Target, the bulb-type lectin domain of comitin from Dictyostelium discoideum: MELLRQGEHLHSTSRSTLESKCRKYKLIMQNDGNLVLYIGSLKSQSDEYCLWSSASCGKGHGPYRLSMQEDGNLVIYDSRNSAIWASGTMGHGVRGHYSMKLRSSGQIVVYDKYKQILYSSKP

Starting binder, a 117-residue nanobody (VHH): EVQLVESGGGLVQPGGSLTLSCAASGFTVSTYTMAWYRQAPGKKRELVAFIDSDGDIYYMDSVKGRFTISRDNAKNSVYLQMNSLRAEDTAVYYCAAEDDTYDYASWGQGTLVTVSS

Co-folded model of the target and the binder:
């Protein structure tokens, strides 16, 4: 599954990963509070295979969840419902069917209803 | 009604070329992930290539540099150009369409490619 649909979550303790359609890339909501994009080799969950992270390791208190919200923001919450990272896209684009996709180009993007890119992990 | 019709399969010698076509109706190919799968006798079906709605392209390792997937939006069709064919490329090839938003897939009936001297 390469999509996180509006209203869906990844949890650091269960259903913690997305995989790109090409199966090369994995996005992992980790138990340390970091959201990390890896190249999906089974040997390769080390720093040298990390393509991107939220840089939120050690923030807040686990467990964590990644939420694709109805307001258009993609947010990591800790166990006390404190936001420890966000895409910063609240209220952007056209409401109604926000989604986050792990693209087979090796990036995460947030889309609005019309697939306008609101956030990208690559500049 | 969504329909996918493959064509272009046939018998070809090793080193030869074929172009497979997948004509779509009932939806617009540019809004879906369009994929080619293949299934050889006695083997599991495997993903060969795709082009998704964002324009990202994938090839399985054994076909990189030999096969090219393309999309023609005006004809609402997807193609697989197969060059430098080998005996191991012998399979029934299937066109598939997946809705990126809903994990929904539609399949064609398949076209046979035989690579043999």

The site was rich in basic residues, with Arg5, Lys101 and Arg103 on the target's strands and Lys21 and Lys115 in its loops. Leu3 and Tyr111 offered nonpolar surface, and Glu2 a negative charge. Numbering is sequential along each chain and follows no antibody scheme.

The starting nanobody engaged mainly through CDR2, where Asp52, Asp54 and Asp56 formed salt bridges with the patch made by target Lys101, Arg103 and Lys115. Binder Thr33, Phe50, Tyr58 and Glu98 gathered around target Lys21 and Cys22. All structures and binding changes described here were computed, and none was observed in an experiment. Each design was built on, and compared with, the best one so far, called the template.

## Design 1

The mutation p.Tyr104Asp replaced a CDR3 tyrosine that had no stable contact with the target. On the model's reading, it was a loss for binding. The complex could not be placed reliably, so no contacts explained the loss. The starting nanobody remained the template.

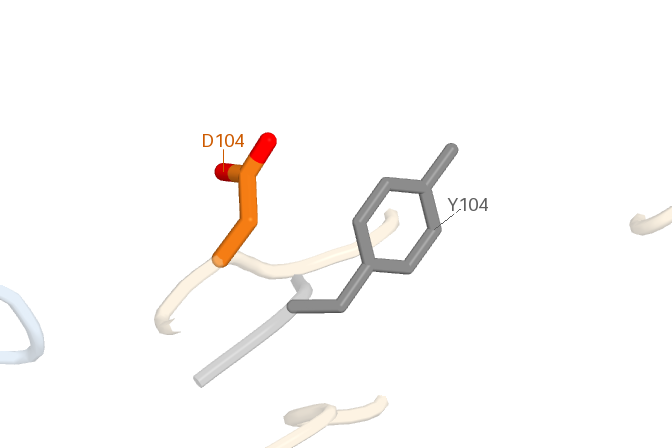
Close-up of p.Tyr104Asp, with the old side chain gray and the new one orange; target residues, blue in the close-ups, are too distant to appear here. Only one of the repeated predictions is pictured each time, with dashes for its possible hydrogen bonds; the discussion ignores those that don't recur across predictions.

## Design 2

In CDR3, p.Thr101Tyr put a large aromatic ring in place of a threonine that grazed target Arg5. It yielded a binder predicted to grip less firmly than the template. The binding geometry was uncertain, which left the cause open, and the mutation was dropped.

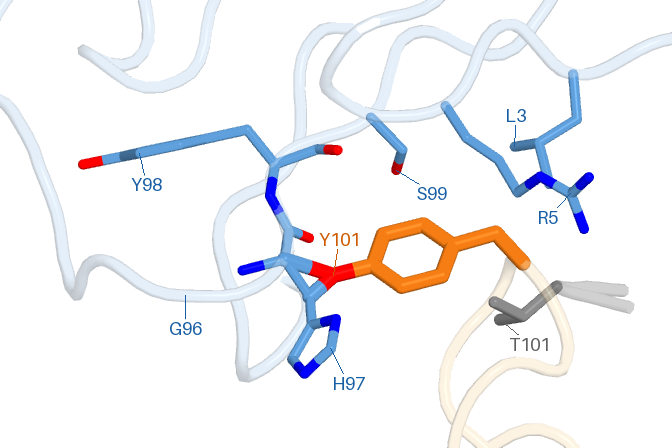
The p.Thr101Tyr site with target Leu3, Arg5, His97 and Tyr98.

## Design 3

The combination p.Asp100Tyr + p.Thr101Tyr + p.Asp103Lys removed two acids from CDR3. Asp100 had brushed target Glu2 and Lys115, Thr101 had brushed target Arg5, and Asp103 had no regular partner. Affinity was estimated to be close to that of the template, which was kept.

Binder Tyr100 lay against target Lys21, while Tyr101 covered target Met1, Glu2 and Leu3 and hydrogen-bonded to Glu2. Two lost salt bridges, from binder Asp54 and Glu98 to target Lys115 and Lys21 respectively, may have offset these gains.

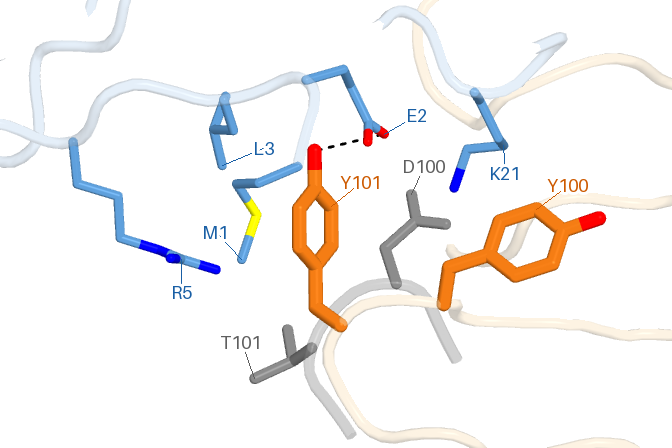
The mutations p.Asp100Tyr + p.Thr101Tyr with target Met1, Glu2, Leu3, Arg5 and Lys21.

## Design 4

Here p.Asp100Tyr was made alone, replacing the aspartate at the edge of target Glu2 and Lys115. It was a non-event for predicted binding and was not retained. The ring only skimmed target Leu3 and Arg5, probably burying too little surface to matter.

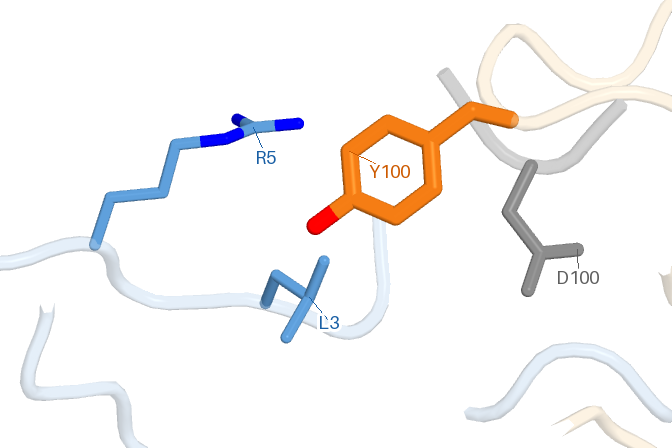
The p.Asp100Tyr site beside target Leu3 and Arg5.

## Design 5

The set p.Ser53Asp + p.Asp100Tyr + p.Asp103Glu reached into CDR2, where Ser53 had hydrogen-bonded to target Lys115. In CDR3, Asp100 had lightly touched target Glu2 and Lys115, and Asp103 had no lasting contact. The modelled grip was about as firm as the template's, and the template stood.

Binder Asp53 formed a salt bridge with target Lys115, Tyr100 rested on target Glu2 and Lys21, and Glu103 stayed free. Binder Asp54 lost its own bridge to that Lys115, so one ion pair may simply have replaced another.

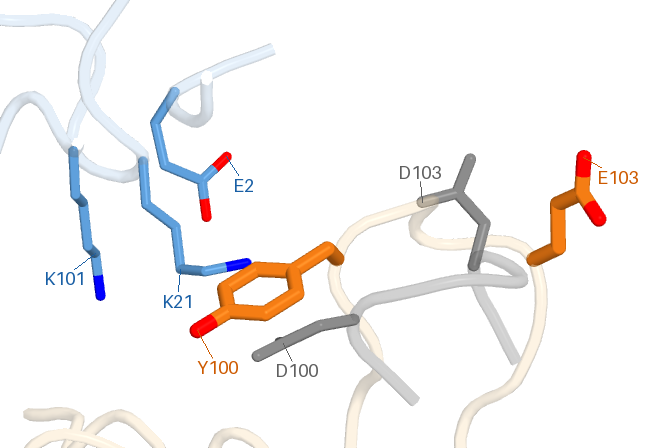
The mutations p.Asp100Tyr + p.Asp103Glu with target Glu2, Lys21 and Lys101.

## Design 6

The pair p.Thr101Phe + p.Tyr102Asn effectively moved an aromatic ring one position along CDR3. Thr101 had just reached target Arg5, and Tyr102 had no consistent contact. The calculation counted the pair as a loss for binding, and it was discarded. No dependable pose emerged, and the two effects could not be separated.

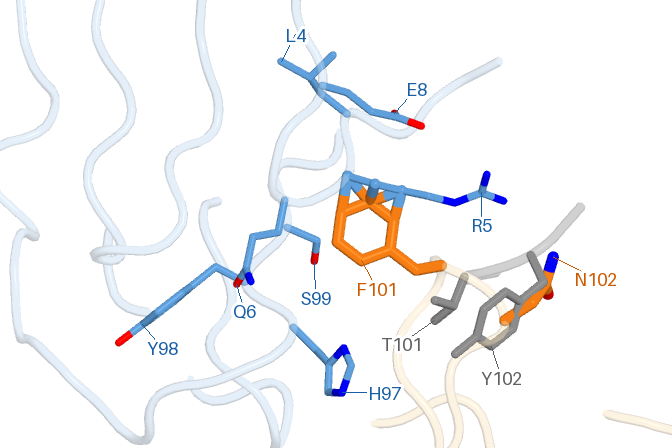
The mutations p.Thr101Phe + p.Tyr102Asn near target Arg5, Gln6, Glu8 and His97.

## Design 7

The conservative p.Thr101Ser removed one methyl group from the residue that grazed target Arg5. This binder was expected to hold less firmly than the template and was set aside. Its placement was uncertain. With so little direct contact to lose, an effect on the shape of CDR3 was one possible cause.

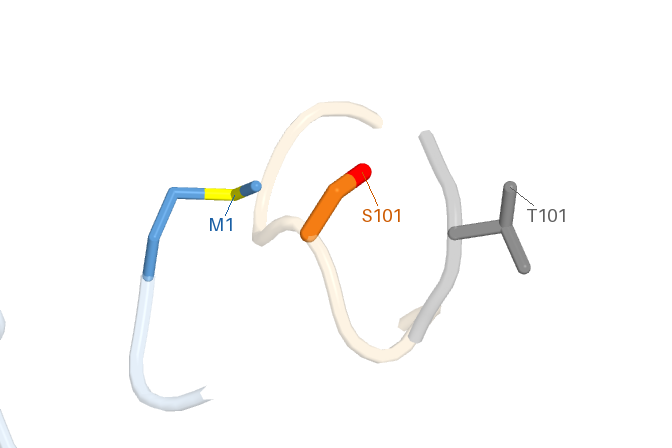
The p.Thr101Ser site with target Met1.

## Design 8

In p.Asp56Tyr + p.Tyr102Glu + p.Asp103Ile, only the CDR2 position had been engaged: Asp56 had paired with target Arg103 and sat against Ser104 and Ser105. Estimated affinity was lower than that of the template, which stayed in place. No trustworthy arrangement was found. Removing an acid from a basic patch was a plausible cost, although either CDR3 mutation could have contributed.

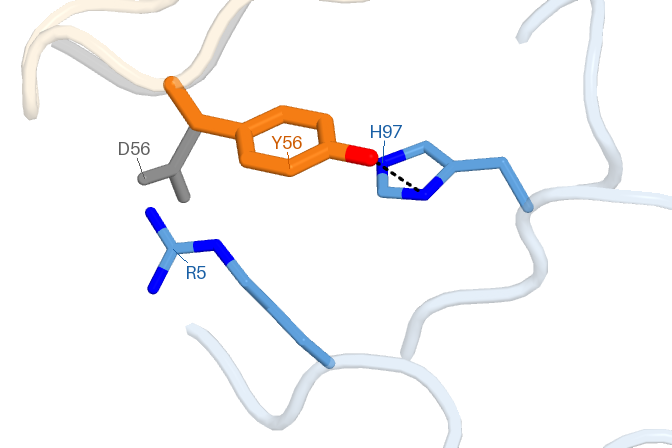
The p.Asp56Tyr site with target Arg5 and His97.

## Design 9

The set p.Asp54Gln + p.Thr101Asn + p.Tyr102Asp altered the centre of CDR2, where Asp54 had bridged target Lys101, Arg103 and Lys115 and hydrogen-bonded to Tyr111. Binder Thr101 had skimmed target Arg5, and Tyr102 had been unengaged. The result was a predicted loss for binding, and nothing was kept.

The model did not settle on a pose. Neutral glutamine cannot form salt bridges, which may have mattered, but its effect was not isolated.

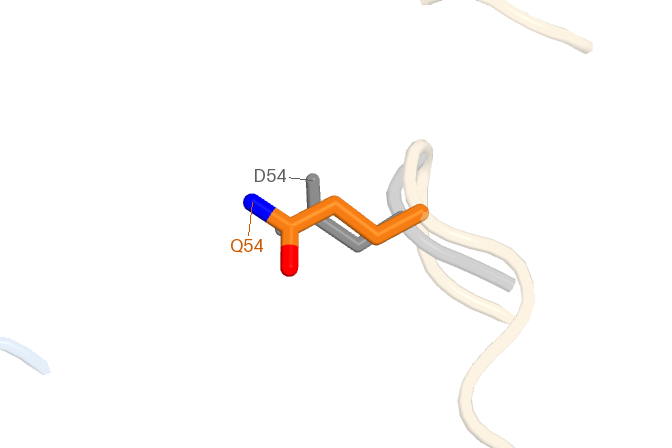
The p.Asp54Gln site, with no target residue near enough to draw.

## Design 10

The pair p.Ser53Trp + p.Asp100Tyr introduced two aromatics. Ser53 had hydrogen-bonded to target Lys115, and Asp100 had made glancing contact with target Glu2 and Lys115. The resulting binder was predicted to grip more firmly and became the template.

Binder Trp53 packed against target Lys101, Tyr111 and Lys115, whereas Tyr100 found no stable partner. An indole suits such a surface because lysines offer long hydrocarbon stems as well as charged tips. Since p.Asp100Tyr alone had been neutral, the tryptophan was the likely source of the gain.

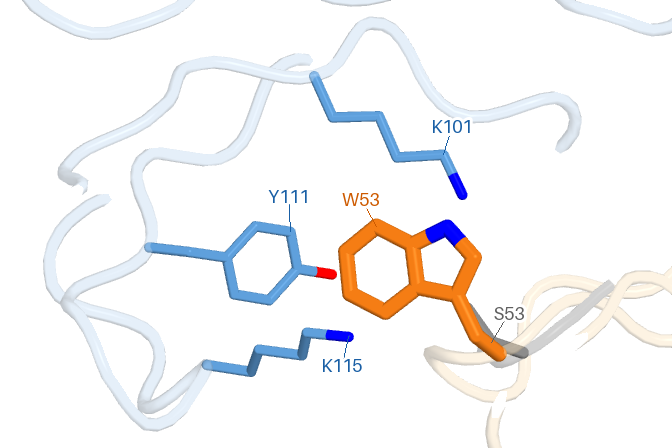
The p.Ser53Trp site with target Lys101, Tyr111 and Lys115.

## Design 11

The set p.Thr101Tyr + p.Asp103Lys + p.Ala105Val changed three CDR3 residues that lacked persistent target contacts in the new template. Affinity was estimated to be slightly higher, and all three mutations were carried forward.

Binder Lys103 formed a salt bridge with target Glu2 and leaned on Met1. Binder Tyr101 grazed target Lys115, and Val105 stayed clear. At target Lys21, binder Glu98 gained a salt bridge while Tyr102 lost contact. Charge pairing near the target's N-terminus may have helped, but no single mutation could be credited.

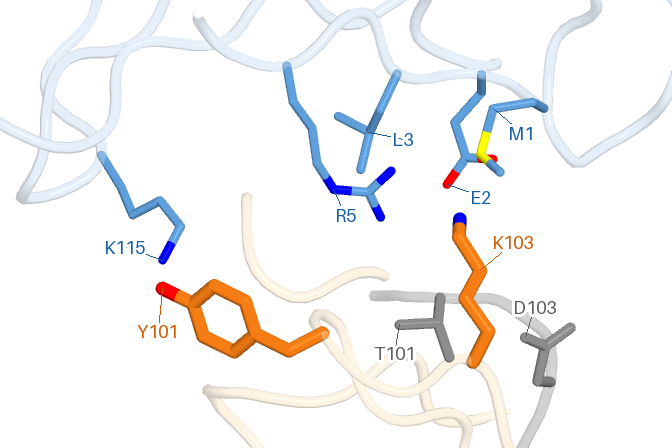
The mutations p.Thr101Tyr + p.Asp103Lys with target Met1, Glu2, Leu3, Arg5 and Lys115.

## Design 12

The reversion p.Trp53Ser removed the ring lying against target Lys101, Tyr111 and Lys115. As modelled, it was a loss for binding, so Trp53 stayed. Serine made no lasting contact, the pose shifted, and binder Asp54 lost its salt bridge to target Arg103. This supported the idea that the indole helped seat CDR2.

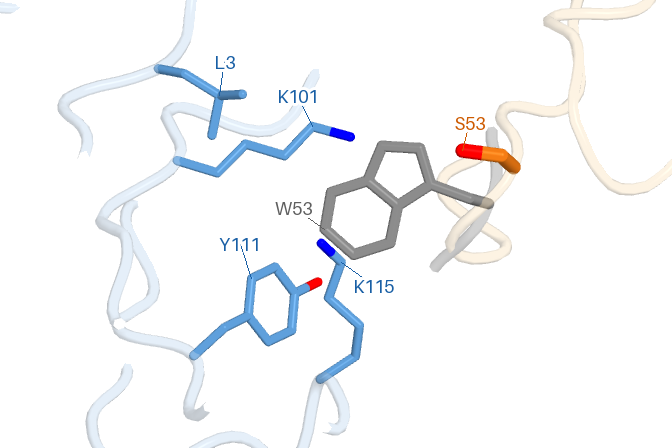
The p.Trp53Ser site with target Leu3, Lys101, Tyr111 and Lys115.

## Design 13

The pair p.Phe50Gln + p.Tyr101Trp removed a ring from CDR2 and enlarged one in CDR3. Phe50 had covered target Lys21, Cys22 and Ser104, while Tyr101 had only brushed target Lys115. The computed grip was less firm than the template's, and the pair was dropped.

Binder Trp101 packed against target Arg5, Gln6, His97 and Tyr98, with a hydrogen bond to His97. However, binder Gln50 scarcely reached target Lys21, and Asp56 traded its bridge to target Arg103 for one to Lys101. Disruption around CDR2 may have outweighed the added CDR3 contacts.

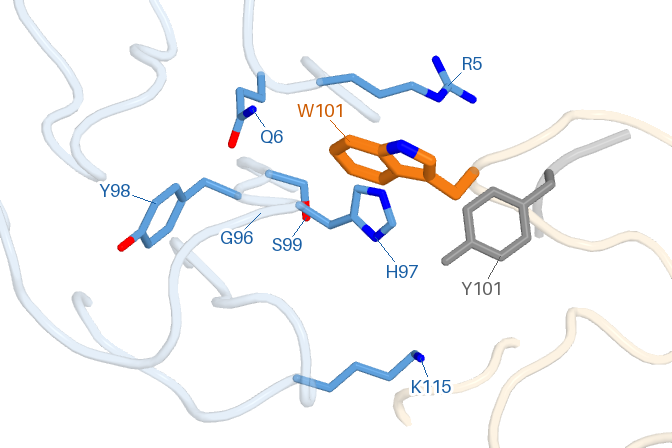
The p.Tyr101Trp site with target Arg5, Gln6, His97, Tyr98 and Lys115.

## Design 14

The pair p.Trp53Asp + p.Lys103Asp added two acids. Trp53 had rested on target Lys101, Tyr111 and Lys115, and binder Lys103 had touched target Met1 and paired with Glu2. Estimated affinity was close to that of the template, which was retained.

Binder Asp53 bridged target Lys101 and Lys115, and Asp54 regained its bridge to the latter. Binder Asp103 only skimmed target Met1 and Arg5. In this background, the new ion pairs apparently made up for the lost contacts.

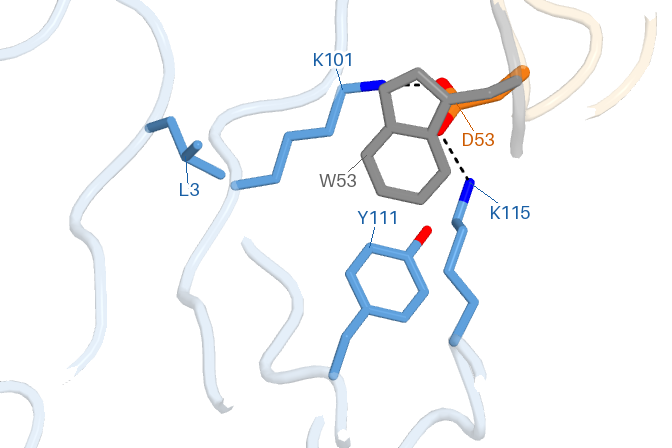
The p.Trp53Asp site with target Leu3, Lys101, Tyr111 and Lys115.

## Design 15

The mutation p.Tyr102Thr shortened a CDR3 residue with no steady hold on the target. In the prediction it was a gain for binding, and this design became the template.

Thr102 itself made only marginal contact with target Arg5, too little to explain the result. Elsewhere, binder Asp54 gained packing and a backbone hydrogen bond with target Arg103. The smaller residue may have let the loops settle more favorably.

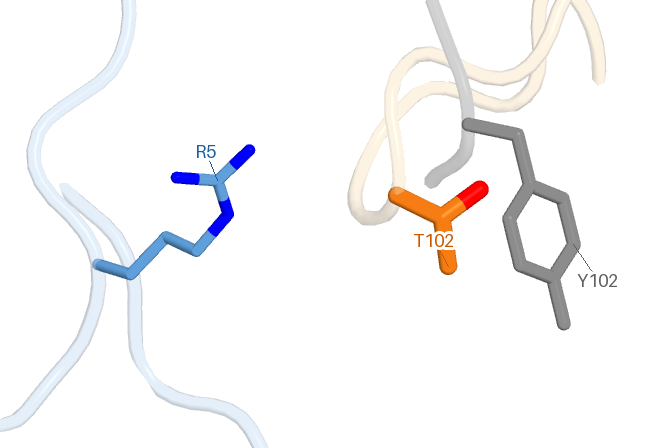
The p.Tyr102Thr site beside target Arg5.

## Design 16

Here p.Trp53Asp was made alone, replacing the indole that now lay on target Tyr111 and Lys115. It yielded a binder predicted to grip far less firmly than the template, and it was rejected.

Asp53 paired with target Lys115, but the nanobody shifted, and its Asp54 lost the packing and backbone hydrogen bond with target Arg103. The contrast with design 14 suggested that an acid could stand in for the ring only in some settings, since the two designs differed at binder positions 102 and 103.

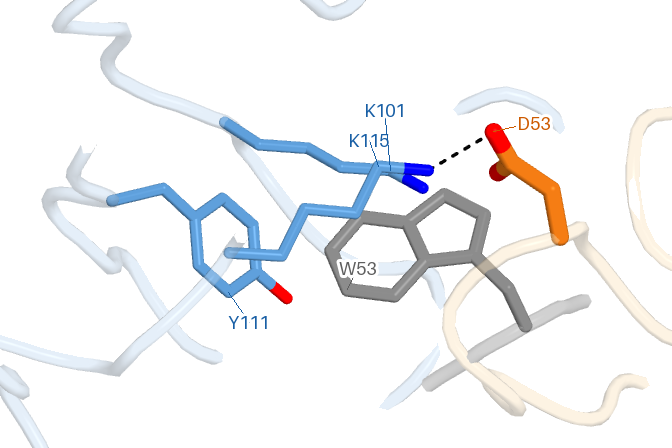
The p.Trp53Asp site with target Lys101, Tyr111 and Lys115.

## Design 17

The mutation p.Tyr101Lys replaced a CDR3 tyrosine that, in this template, packed against target Arg5 and His97 and made a backbone hydrogen bond to Arg5. Affinity was estimated to be about unchanged, and the template was kept. The new lysine found no regular partner, so the ring's contacts were either dispensable or offset, perhaps by binder Phe50 settling onto target Cys22 and Ser104.

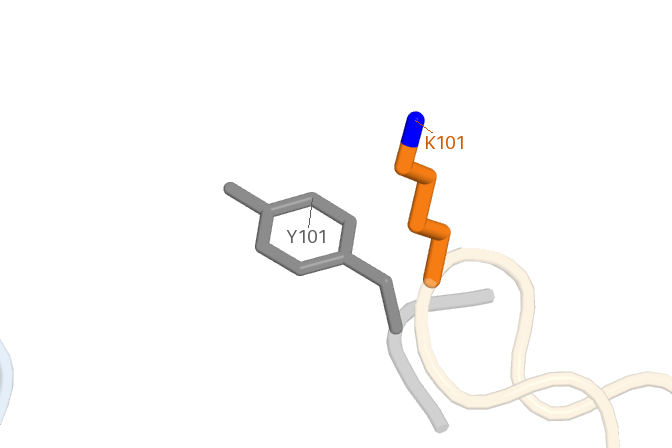
The p.Tyr101Lys site, with no target residue within drawing distance.

## Design 18

The mutation p.Tyr104Asp was repeated on the current template, where Tyr104 still had no stable target contact. It was a non-event for computed binding and was not adopted. The aspartate was likewise unengaged. The loss in design 1 therefore seemed to depend on the surrounding sequence.

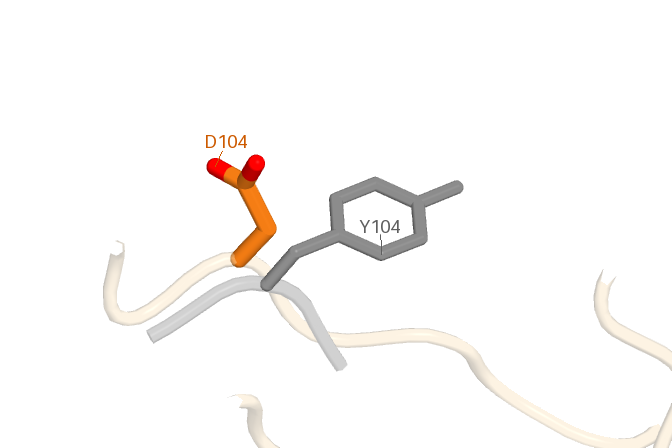
The p.Tyr104Asp site, with no target residue close enough to show.

## The best design and what the target favored

Design 15 was the best overall: EVQLVESGGGLVQPGGSLTLSCAASGFTVSTYTMAWYRQAPGKKRELVAFIDWDGDIYYMDSVKGRFTISRDNAKNSVYLQMNSLRAEDTAVYYCAAEDYYTKYVSWGQGTLVTVSS

It carried p.Ser53Trp + p.Asp100Tyr + p.Thr101Tyr + p.Tyr102Thr + p.Asp103Lys + p.Ala105Val. Its predicted binding was far better than that of the starting nanobody, with moderate confidence in the modelled interface.

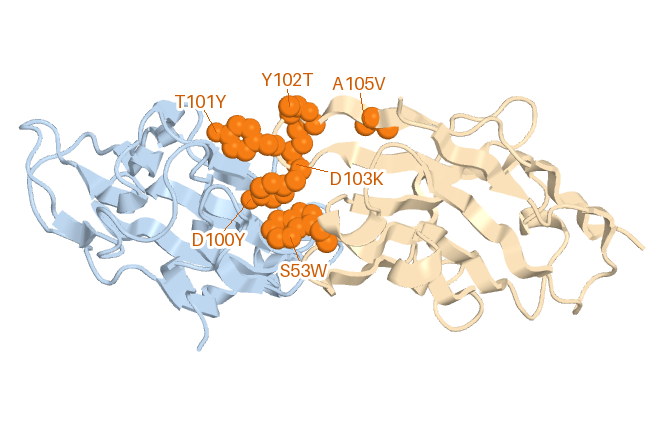
The whole final complex, with the target pale blue, the binder pale orange and the mutated side chains as orange spheres.

The predictions favored a CDR2 that combined acids with aromatics. Binder Asp52, Asp54 and Asp56 met the charges of target Lys101 and Arg103, and Trp53 lay on target Tyr111 and Lys115. Binder Phe50 and Tyr58 covered target Lys21 and Cys22, supported at that lysine by Thr33 and Glu98.

In CDR3, they favored threonine over tyrosine at 102 and, more tentatively, a lysine at 103 facing target Glu2. Binder Tyr100 and Tyr101 added packing, though neither showed a benefit alone.

The changes to avoid, on these predictions, were replacing Trp53 with serine or aspartate on its own, and changing only Thr101 in the starting sequence. Removing Phe50, Asp54 or Asp56 also looked risky, although each was tested only alongside other mutations. Several mutations fared differently in different backgrounds, so each result applied most safely to the template on which it was computed.